# A nanobody against tubulin-specific chaperone A

The target was tubulin-specific chaperone A from Trichonephila, possibly a single domain of it. The site was a mostly helical surface where many acidic side chains lay among tyrosines and other hydrophobic residues.

Target sequence: MDAETAKALRGRAKAALTGTKNFIEKDEQIFNNNNISNKLEKLELIYTEFDQADAALPFESSEMEEFEAKYYETKAKLQNILENLSVRTNVYMIIQMCF

Starting nanobody sequence: QVQLQESGGGLVQAGGSLRLSCAASGSTISGYRTTWYRQAPGKQREWVATMAPSGRTYYASSVEGRFTLSRDNAKNTVYLQMNSLKPEDTAVYYCNLVIGVRDYWGQGTQVTVSS

Modelled complex:
């Protein structure tokens, strides 16, 4: 992979990560297990694309620190949403079992 | 079931060294992404270092040149060698293993660096 192609692919991965973050932050966005799970799958593909592209560039030009910070923040938010959906289900089931 | 166990934390004086270990069971660690994060009291968890599936290592600028990742596939363990420790390195250090879309976390190991 040449440097020009690697820079383009790295830029695409960065833009895709920003798009995932924007999905979470939309006011009208409705979350469910399917759309959160799909975003988590895509997020891991985005990471892989970034890693492959960044690794093809000189080490001193690596952008992994910025990418990793944003990736971790975005992933943690998705996982928290998914966990909250599961907690609501568990509380409902516990309440029903008490009656 | 995949489990991670961190160890090697403790109390050390500034300028000292520690080696953290992340031992995995239930899956191999070779070929998968392993990441160290840390969390100081009252702060958000932050990225420290990543070993990519290829074995290539990346470091946060705050630790570059002081911390070194390594892997022992026979012991199924990732190590974080921490040299020239500073008080700002004080945190609970967590190991993370990603397989597909699944995250596995250890319980964390406390590192305390006194001035």
């Amino acid at each position: 992979m040449d440097a020009e192609t690697a820079k383009a692919l790295r830029g695409r991965a960065k833009a895709a990560l920003t798009g995932t973050k924007n999905f979470i932050e939309k006011d009208e966005q409705i979350f469910n297990n399917n759309n959160i799970s799909n975003k988590l799958e895509k997020l891991e593909l985005i990471y892989t694309e970034f890693d492959q592209a960044d690794a093809a560039l000189p080490f001193e030009s690596s952008e992994m620190e910025e990418f990793e910070a944003k990736y971790y923040e975005t992933k943690a938010k998705l996982q928290n949403i998914l966990e909250n959906l599961s907690v609501r289900t568990n509380v409902y089931m516990i309440i029903q079992m008490c009656f | 079931q995949v489990q991670l166990q961190e160890s090697g934390g403790g109390l050390v004086q500034a300028g000292g060294s520690l080696r953290l270990s992340c031992a995995a069971s239930g899956s191999t660690i070779s070929g998968y992404r392993t990441t160290w994060y840390r969390q100081a009291p009252g702060k958000q968890r932050e990225w420290v270092a990543t070993m990519a599936p290829s074995g290539r290592t990346y470091y946060a600028s705050s630790v570059e040149g002081r911390f070194t990742l390594s892997r022992d596939n026979a012991k199924n363990t990732v190590y974080l060698q921490m040299n020239s420790l500073k008080p700002e390195d004080t945190a609970v250090y967590y190991c993370n293993l990603v397989i597909g879309v699944r995250d596995y976390w250890g319980q964390g190991t406390q590192v305390t660096v006194s001035s």

Every structure and binding outcome here came from computer prediction, and none from an experiment. Residues are numbered sequentially along each chain, without an antibody numbering scheme, and all mutations are in the binder.

## CDR2 and its neighbors around target Asp51

The first variant combined A52S and P53S in CDR2 with V101A in CDR3, and was predicted to be beneficial. Where Ala52 had only grazed target Asp51, Ser52 formed a hydrogen bond, a natural pairing of hydroxyl and carboxylate. Ser53 stayed as marginal as the proline, and Ala101 still rested against target Glu41. The new bond plausibly helped, though no mutation was tested alone. All three were carried forward.

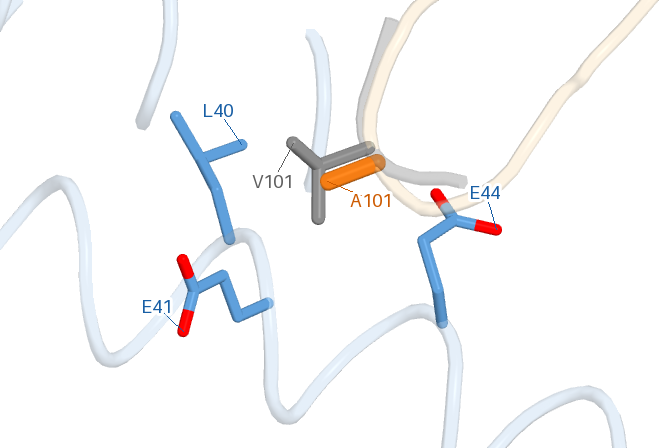
V101A near target Leu40, Glu41 and Glu44, with the old side chain in gray, the new one in orange and target residues in blue. Throughout, dashed lines are the polar contacts of just the one model drawn; the text follows the consensus of the predictions, so the two can differ.

S54N, T57A and Y58L, all in CDR2, were predicted to destabilize the complex severely relative to the best design so far. Binder Ser54 and Thr57 had made no lasting contact, but Tyr58 had hydrogen-bonded to target Asp51 and leaned on Met64. Leucine cannot make that bond, a possible reason why the variant could not be placed reliably.

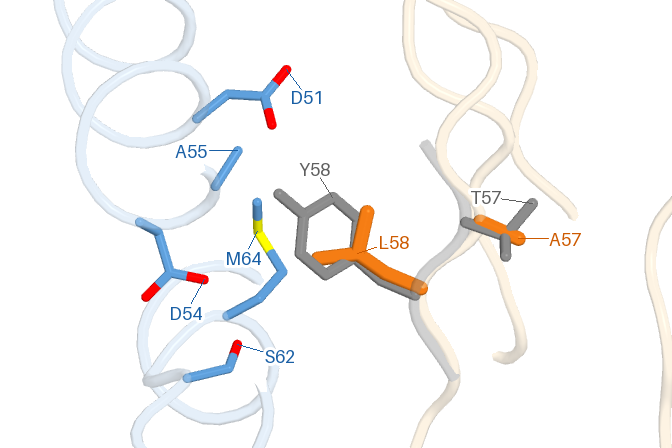
Y58L and T57A laid onto the earlier pose, with target Asp51, Asp54, Ala55, Ser62 and Met64.

With T50L and S52L in CDR2 and A101S in CDR3, predicted affinity was far lower. No dependable binding mode emerged. The leucines removed hydroxyls that had bonded to target Glu68 and Asp51, probably putting greasy side chains against those charges.

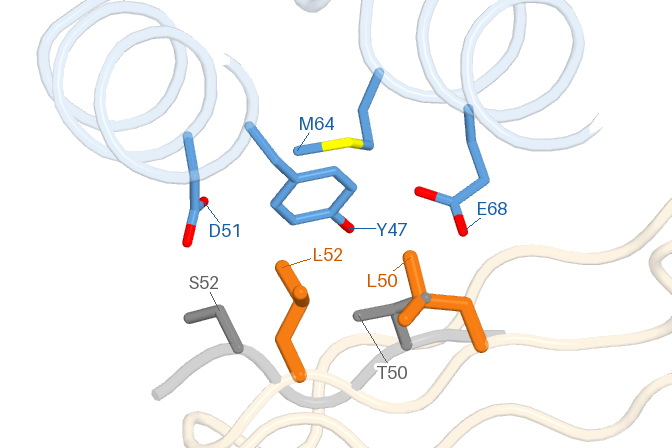
T50L and S52L with target Tyr47, Asp51, Met64 and Glu68.

S54N and Y58L, without T57A, were predicted to be strongly deleterious. The nanobody bound in a different orientation, with Asn54 still out of contact and Leu58 against target Glu68 instead of Asp51 and Met64. This again suggested that the design depended on Tyr58.

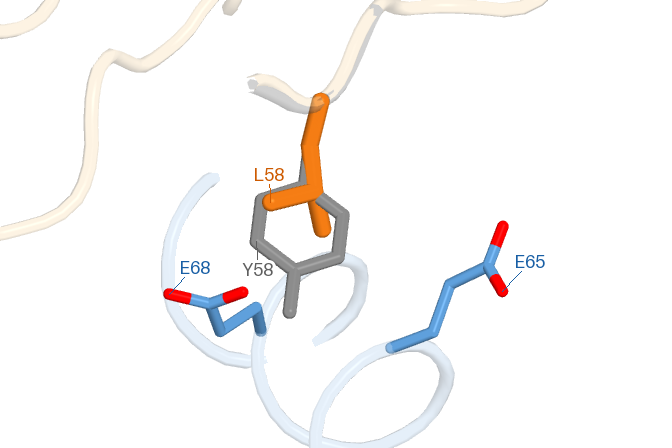
Y58L with target Glu65 and Glu68, the old binder laid onto the new pose.

Pairing R33V in CDR1 with Y58L also gave much lower predicted affinity. Binder Arg33 had formed a salt bridge with target Glu44, touched Tyr47 and hydrogen-bonded to Tyr71, though it lay near the like charge of Lys75. With its polar links and that of Tyr58 removed together, the placement became uncertain.

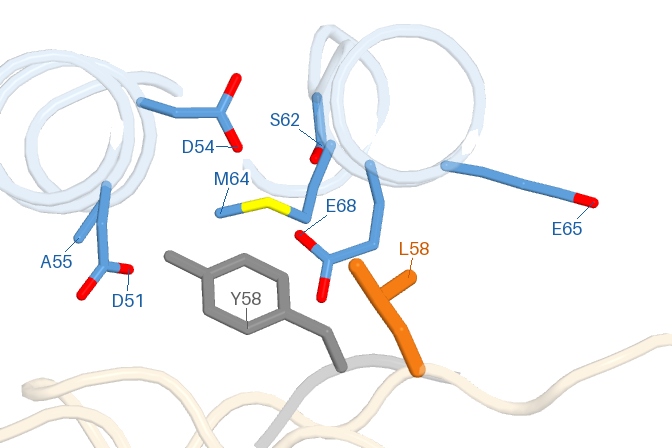
Y58L with target Asp51, Asp54, Ala55, Ser62, Met64, Glu65 and Glu68.

Y58L with V98I in CDR3 was predicted to destabilize the complex, though less severely. The orientation changed, taking Leu58 to target Glu65, Glu68 and Ala69. Ile98 only brushed target Tyr72 and Lys75, much as the valine had brushed Glu44 and Lys75.

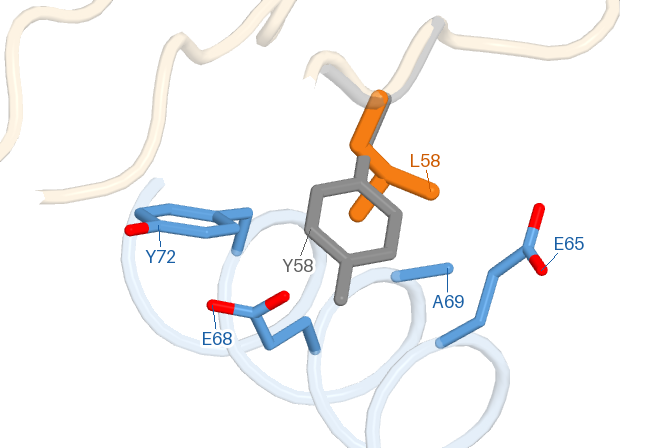
Y58L with target Glu65, Glu68, Ala69 and Tyr72, the old binder laid onto the new pose.

## CDR3 and CDR1 along the target's helices

S52H and D103T were predicted to be highly deleterious. His52 lost the serine's hydrogen bond to target Asp51, while Thr103 in CDR3 gave up the aspartate's salt bridge to target Lys75 and hydrogen bond to Gln79. Binder Val98 gained contact with target Glu44, apparently too little to compensate.

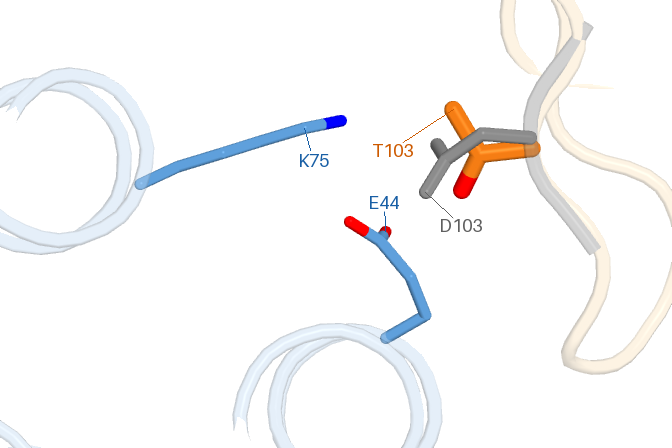
D103T with target Glu44 and Lys75, the old binder laid onto the new pose.

Predicted affinity fell steeply with Y58F and A101K. Phe58, lacking the hydroxyl, kept target Met64 and reached Glu68 but lost Asp51. Lys101 lay against target Glu41 without forming a salt bridge. The binder shifted, gaining contacts with target Tyr72 and Glu83 while losing others with Ala55 and Glu65, as well as Thr50's bond to Glu68.

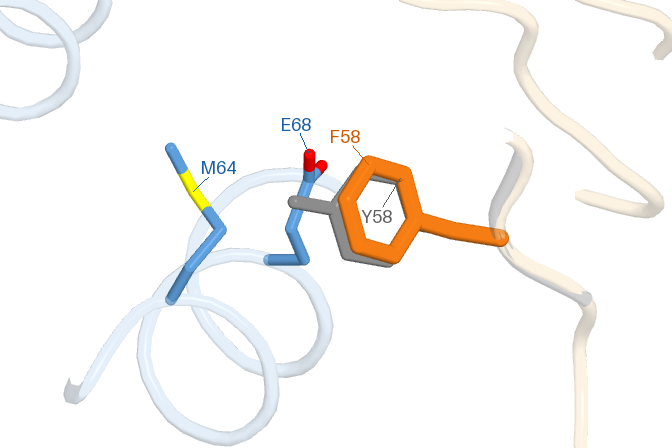
Y58F with target Met64 and Glu68, the old binder laid onto the new pose.

T57A with G100N in CDR3 was predicted to destabilize the complex greatly. Neither new residue held a contact, and Gly100 had merely skimmed target Glu44, so the contacts did not explain the result.

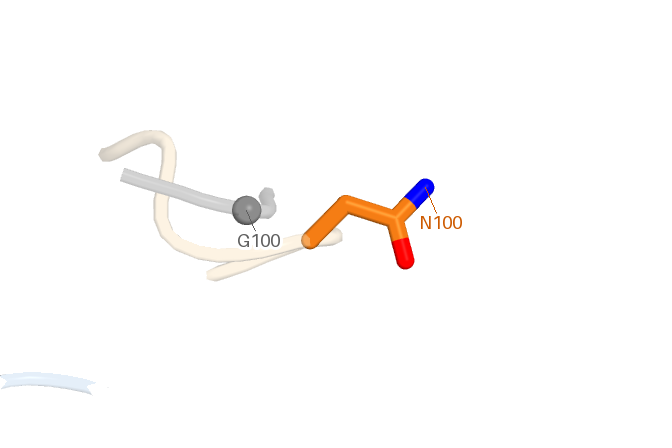
G100N, with no target residue close enough to be drawn.

T57A and A101G lowered predicted affinity. Ala57 came faintly into contact with target Phe59, while Gly101 lost the alanine's contact with Glu41 and only grazed Glu44. Removing the methyl group may have cost packing and loosened the loop.

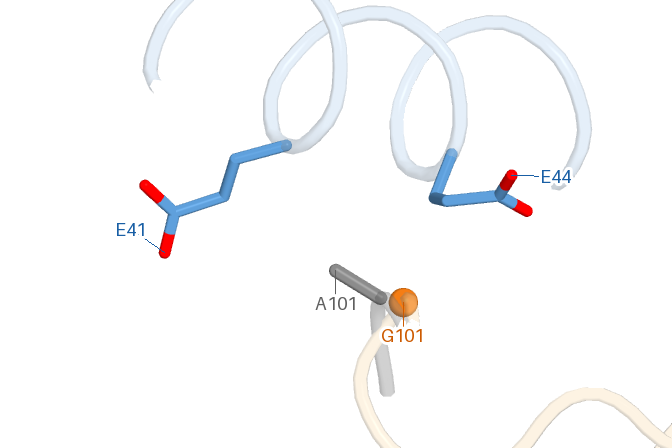
A101G with target Glu41 and Glu44.

R33V and V98I together were predicted to stabilize the complex. Val33 gave up the arginine's salt bridge and hydrogen bond, but also its proximity to target Lys75, and nestled against Tyr47 and Asp51. The larger Ile98 now sat firmly against target Glu44 and Tyr47, so hydrophobic cover of that ring may have supplied the gain. Each mutation had previously lost alongside Y58L.

The surrounding bonds also rearranged. Binder Ser53 now bonded to target Asp51 through backbone and side chain, Tyr58 switched from Asp51 to Asp54, and Thr50 from Glu68 to Tyr47. Binder Asp103 lost its bond to target Gln79. This variant became the best design so far.

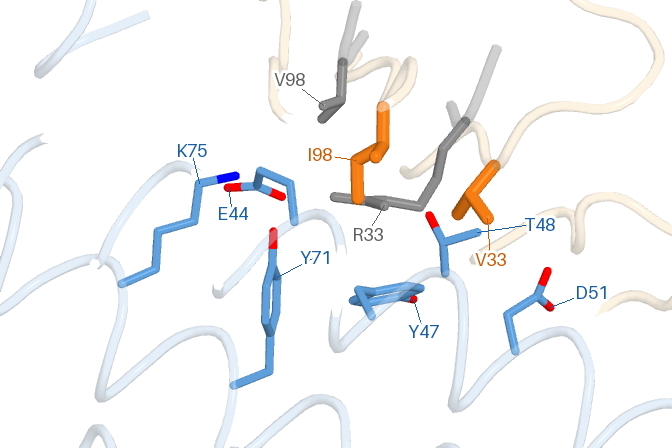
R33V and V98I with target Glu44, Tyr47, Thr48, Asp51, Tyr71 and Lys75.

## The binder loops from target Glu41 to Met64

S53H and D103W were predicted to be strongly deleterious, and no reliable complex was found. Bulky rings replaced the serine bonded to target Asp51 and the aspartate paired with Lys75. Relieving Asp103's possible repulsion from target Glu44 evidently did not make up for this.

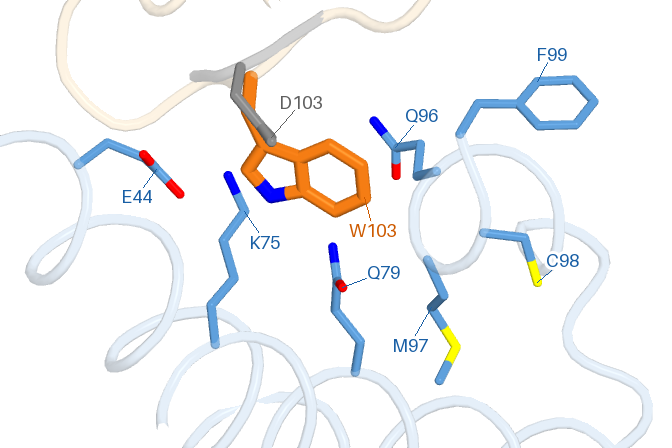
D103W laid onto the earlier pose, with target Glu44, Lys75, Gln79 and Gln96 to Phe99.

For T50N and A101Y, predicted affinity was far lower, with the binding mode unresolved. Binder Thr50 had bonded to target Tyr47, and Ala101 had fitted against Glu41 and Leu45. Asparagine may have had the wrong geometry, or tyrosine too much bulk.

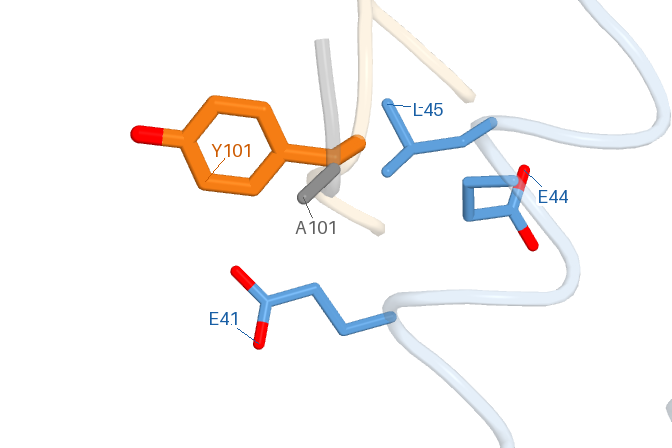
A101Y with target Glu41, Glu44 and Leu45.

V33A, S53E and G100D were predicted to destabilize the complex severely. The variant found no convincing position. Alanine offered less cover for target Tyr47, while the new carboxylates replaced residues next to target Asp51 and Glu44, where repulsion was likely.

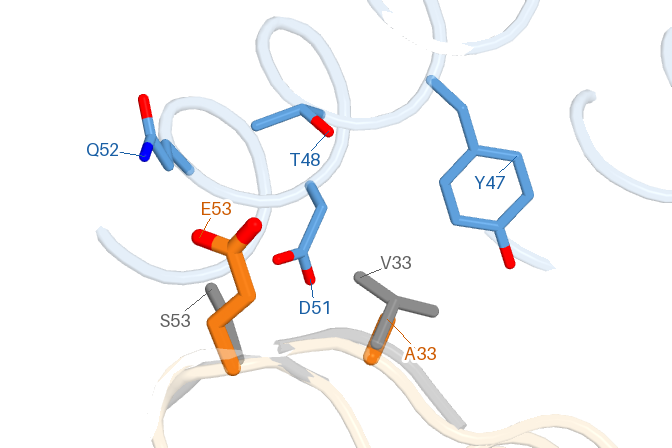
S53E and V33A laid onto the earlier pose, with target Tyr47, Thr48, Asp51 and Gln52.

S52D, S53D and D103G brought a large drop in predicted affinity and left the placement in doubt. Both serines had donated hydrogen bonds to target Asp51, which aspartates would probably repel. Glycine also removed the salt bridge to target Lys75.

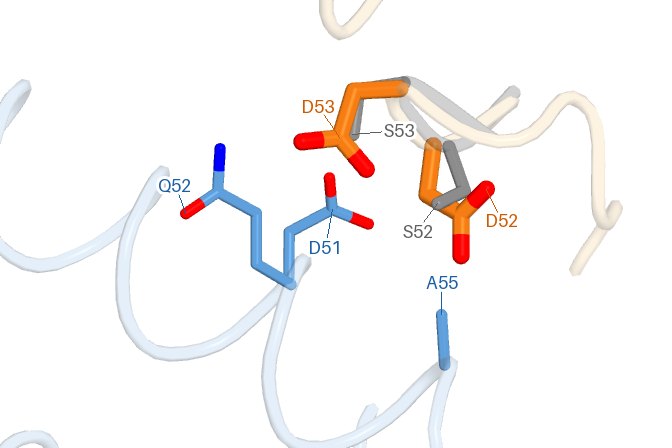
S53D and S52D laid onto the earlier pose, with target Asp51, Gln52 and Ala55.

S54N, T57A and Y58L, tried again on the design containing Val33 and Ile98, were predicted to be beneficial. Leu58 traded the tyrosine's bond to target Asp54 for contact with Ser62, while keeping Phe59 and Met64. Binder Arg56 gained a salt bridge to target Asp54 and lost its bond to the Ala55 backbone, and Trp105 left target Tyr72. Asn54 and Ala57 remained peripheral.

The same mutations had earlier been strongly deleterious in prediction. Perhaps the tyrosine became dispensable once both serines held target Asp51, letting leucine suit the hydrophobic patch. All three mutations were kept.

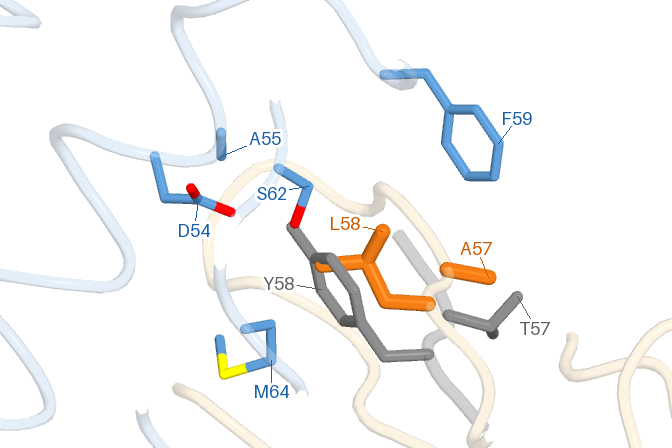
Y58L and T57A with target Asp54, Ala55, Phe59, Ser62 and Met64.

V33Y, R56H and A101V were predicted to be highly deleterious, with no trustworthy arrangement. Tyrosine may have crowded target Tyr47 and Asp51. The shorter, mostly neutral histidine was unlikely to preserve Arg56's salt bridge to target Asp54 or its bonds to the backbone of Asp54 and Leu57. Valine at binder position 101 restored the starting residue, and its effect could not be separated.

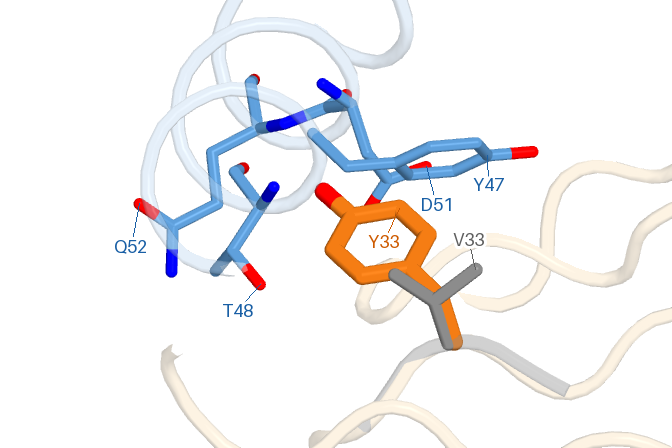
V33Y laid onto the earlier pose, with target Tyr47, Thr48, Asp51 and Gln52.

L58D, G100T and D103N made predicted affinity much lower, and the complex could not be modelled with confidence. Aspartate put a charge where leucine had met target Phe59 and Met64, and asparagine removed the charge facing target Lys75. Gly100 had made only slight contact, leaving the threonine's role unclear.

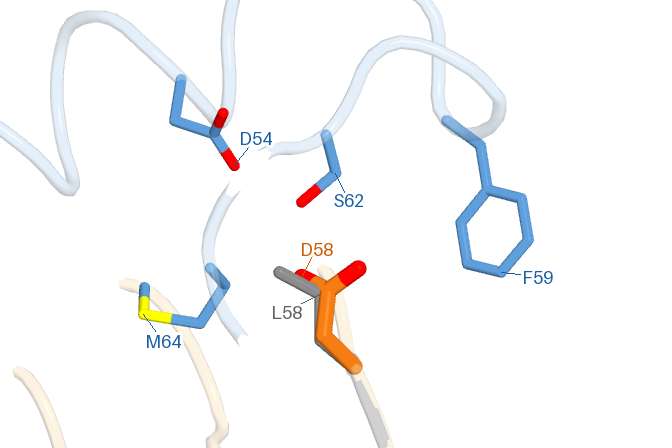
L58D laid onto the earlier pose, with target Asp54, Phe59, Ser62 and Met64.

## The whole interface

The best design overall carried R33V, A52S, P53S, S54N, T57A, Y58L, V98I and V101A. Its interface was modelled with confidence, and its predicted affinity was far higher than that of the starting nanobody.

Final sequence: QVQLQESGGGLVQAGGSLRLSCAASGSTISGYVTTWYRQAPGKQREWVATMSSNGRALYASSVEGRFTLSRDNAKNTVYLQMNSLKPEDTAVYYCNLIIGARDYWGQGTQVTVSS

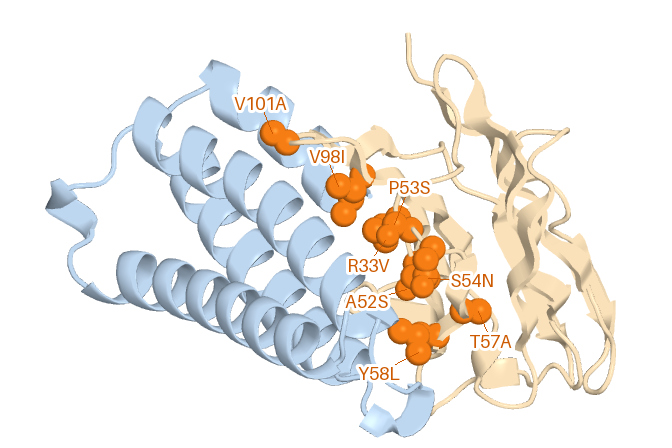
The final complex, with the target in pale blue, the binder in pale orange and side chains that differ from the start as orange spheres.

For this target, the predictions favored small hydroxyl side chains at binder positions 52 and 53 to hold target Asp51, and Thr50 to bond to target Tyr47. They favored compact hydrophobic residues around that tyrosine, namely Val33 and Ile98, and a small Ala101 against target Glu41 and Leu45. Binder Arg56 and Asp103 supplied complementary charges for target Asp54 and Lys75. The unmutated framework residues Tyr37, Arg45, Trp47 and Ser61 covered target Met64, Glu65, Glu68 and Tyr72.

Binder position 58 depended on context: the predictions favored tyrosine while it bonded to target Asp51, and accepted leucine against Phe59 and Met64 after the interface had rearranged. They disfavored variants with acids at binder positions 52, 53 or 58, bulky residues at 52, 53 or 101, aromatic bulk at 33, or replacements for Thr50, Arg56, Gly100 or Asp103, although each of these was tested only in combination with other mutations.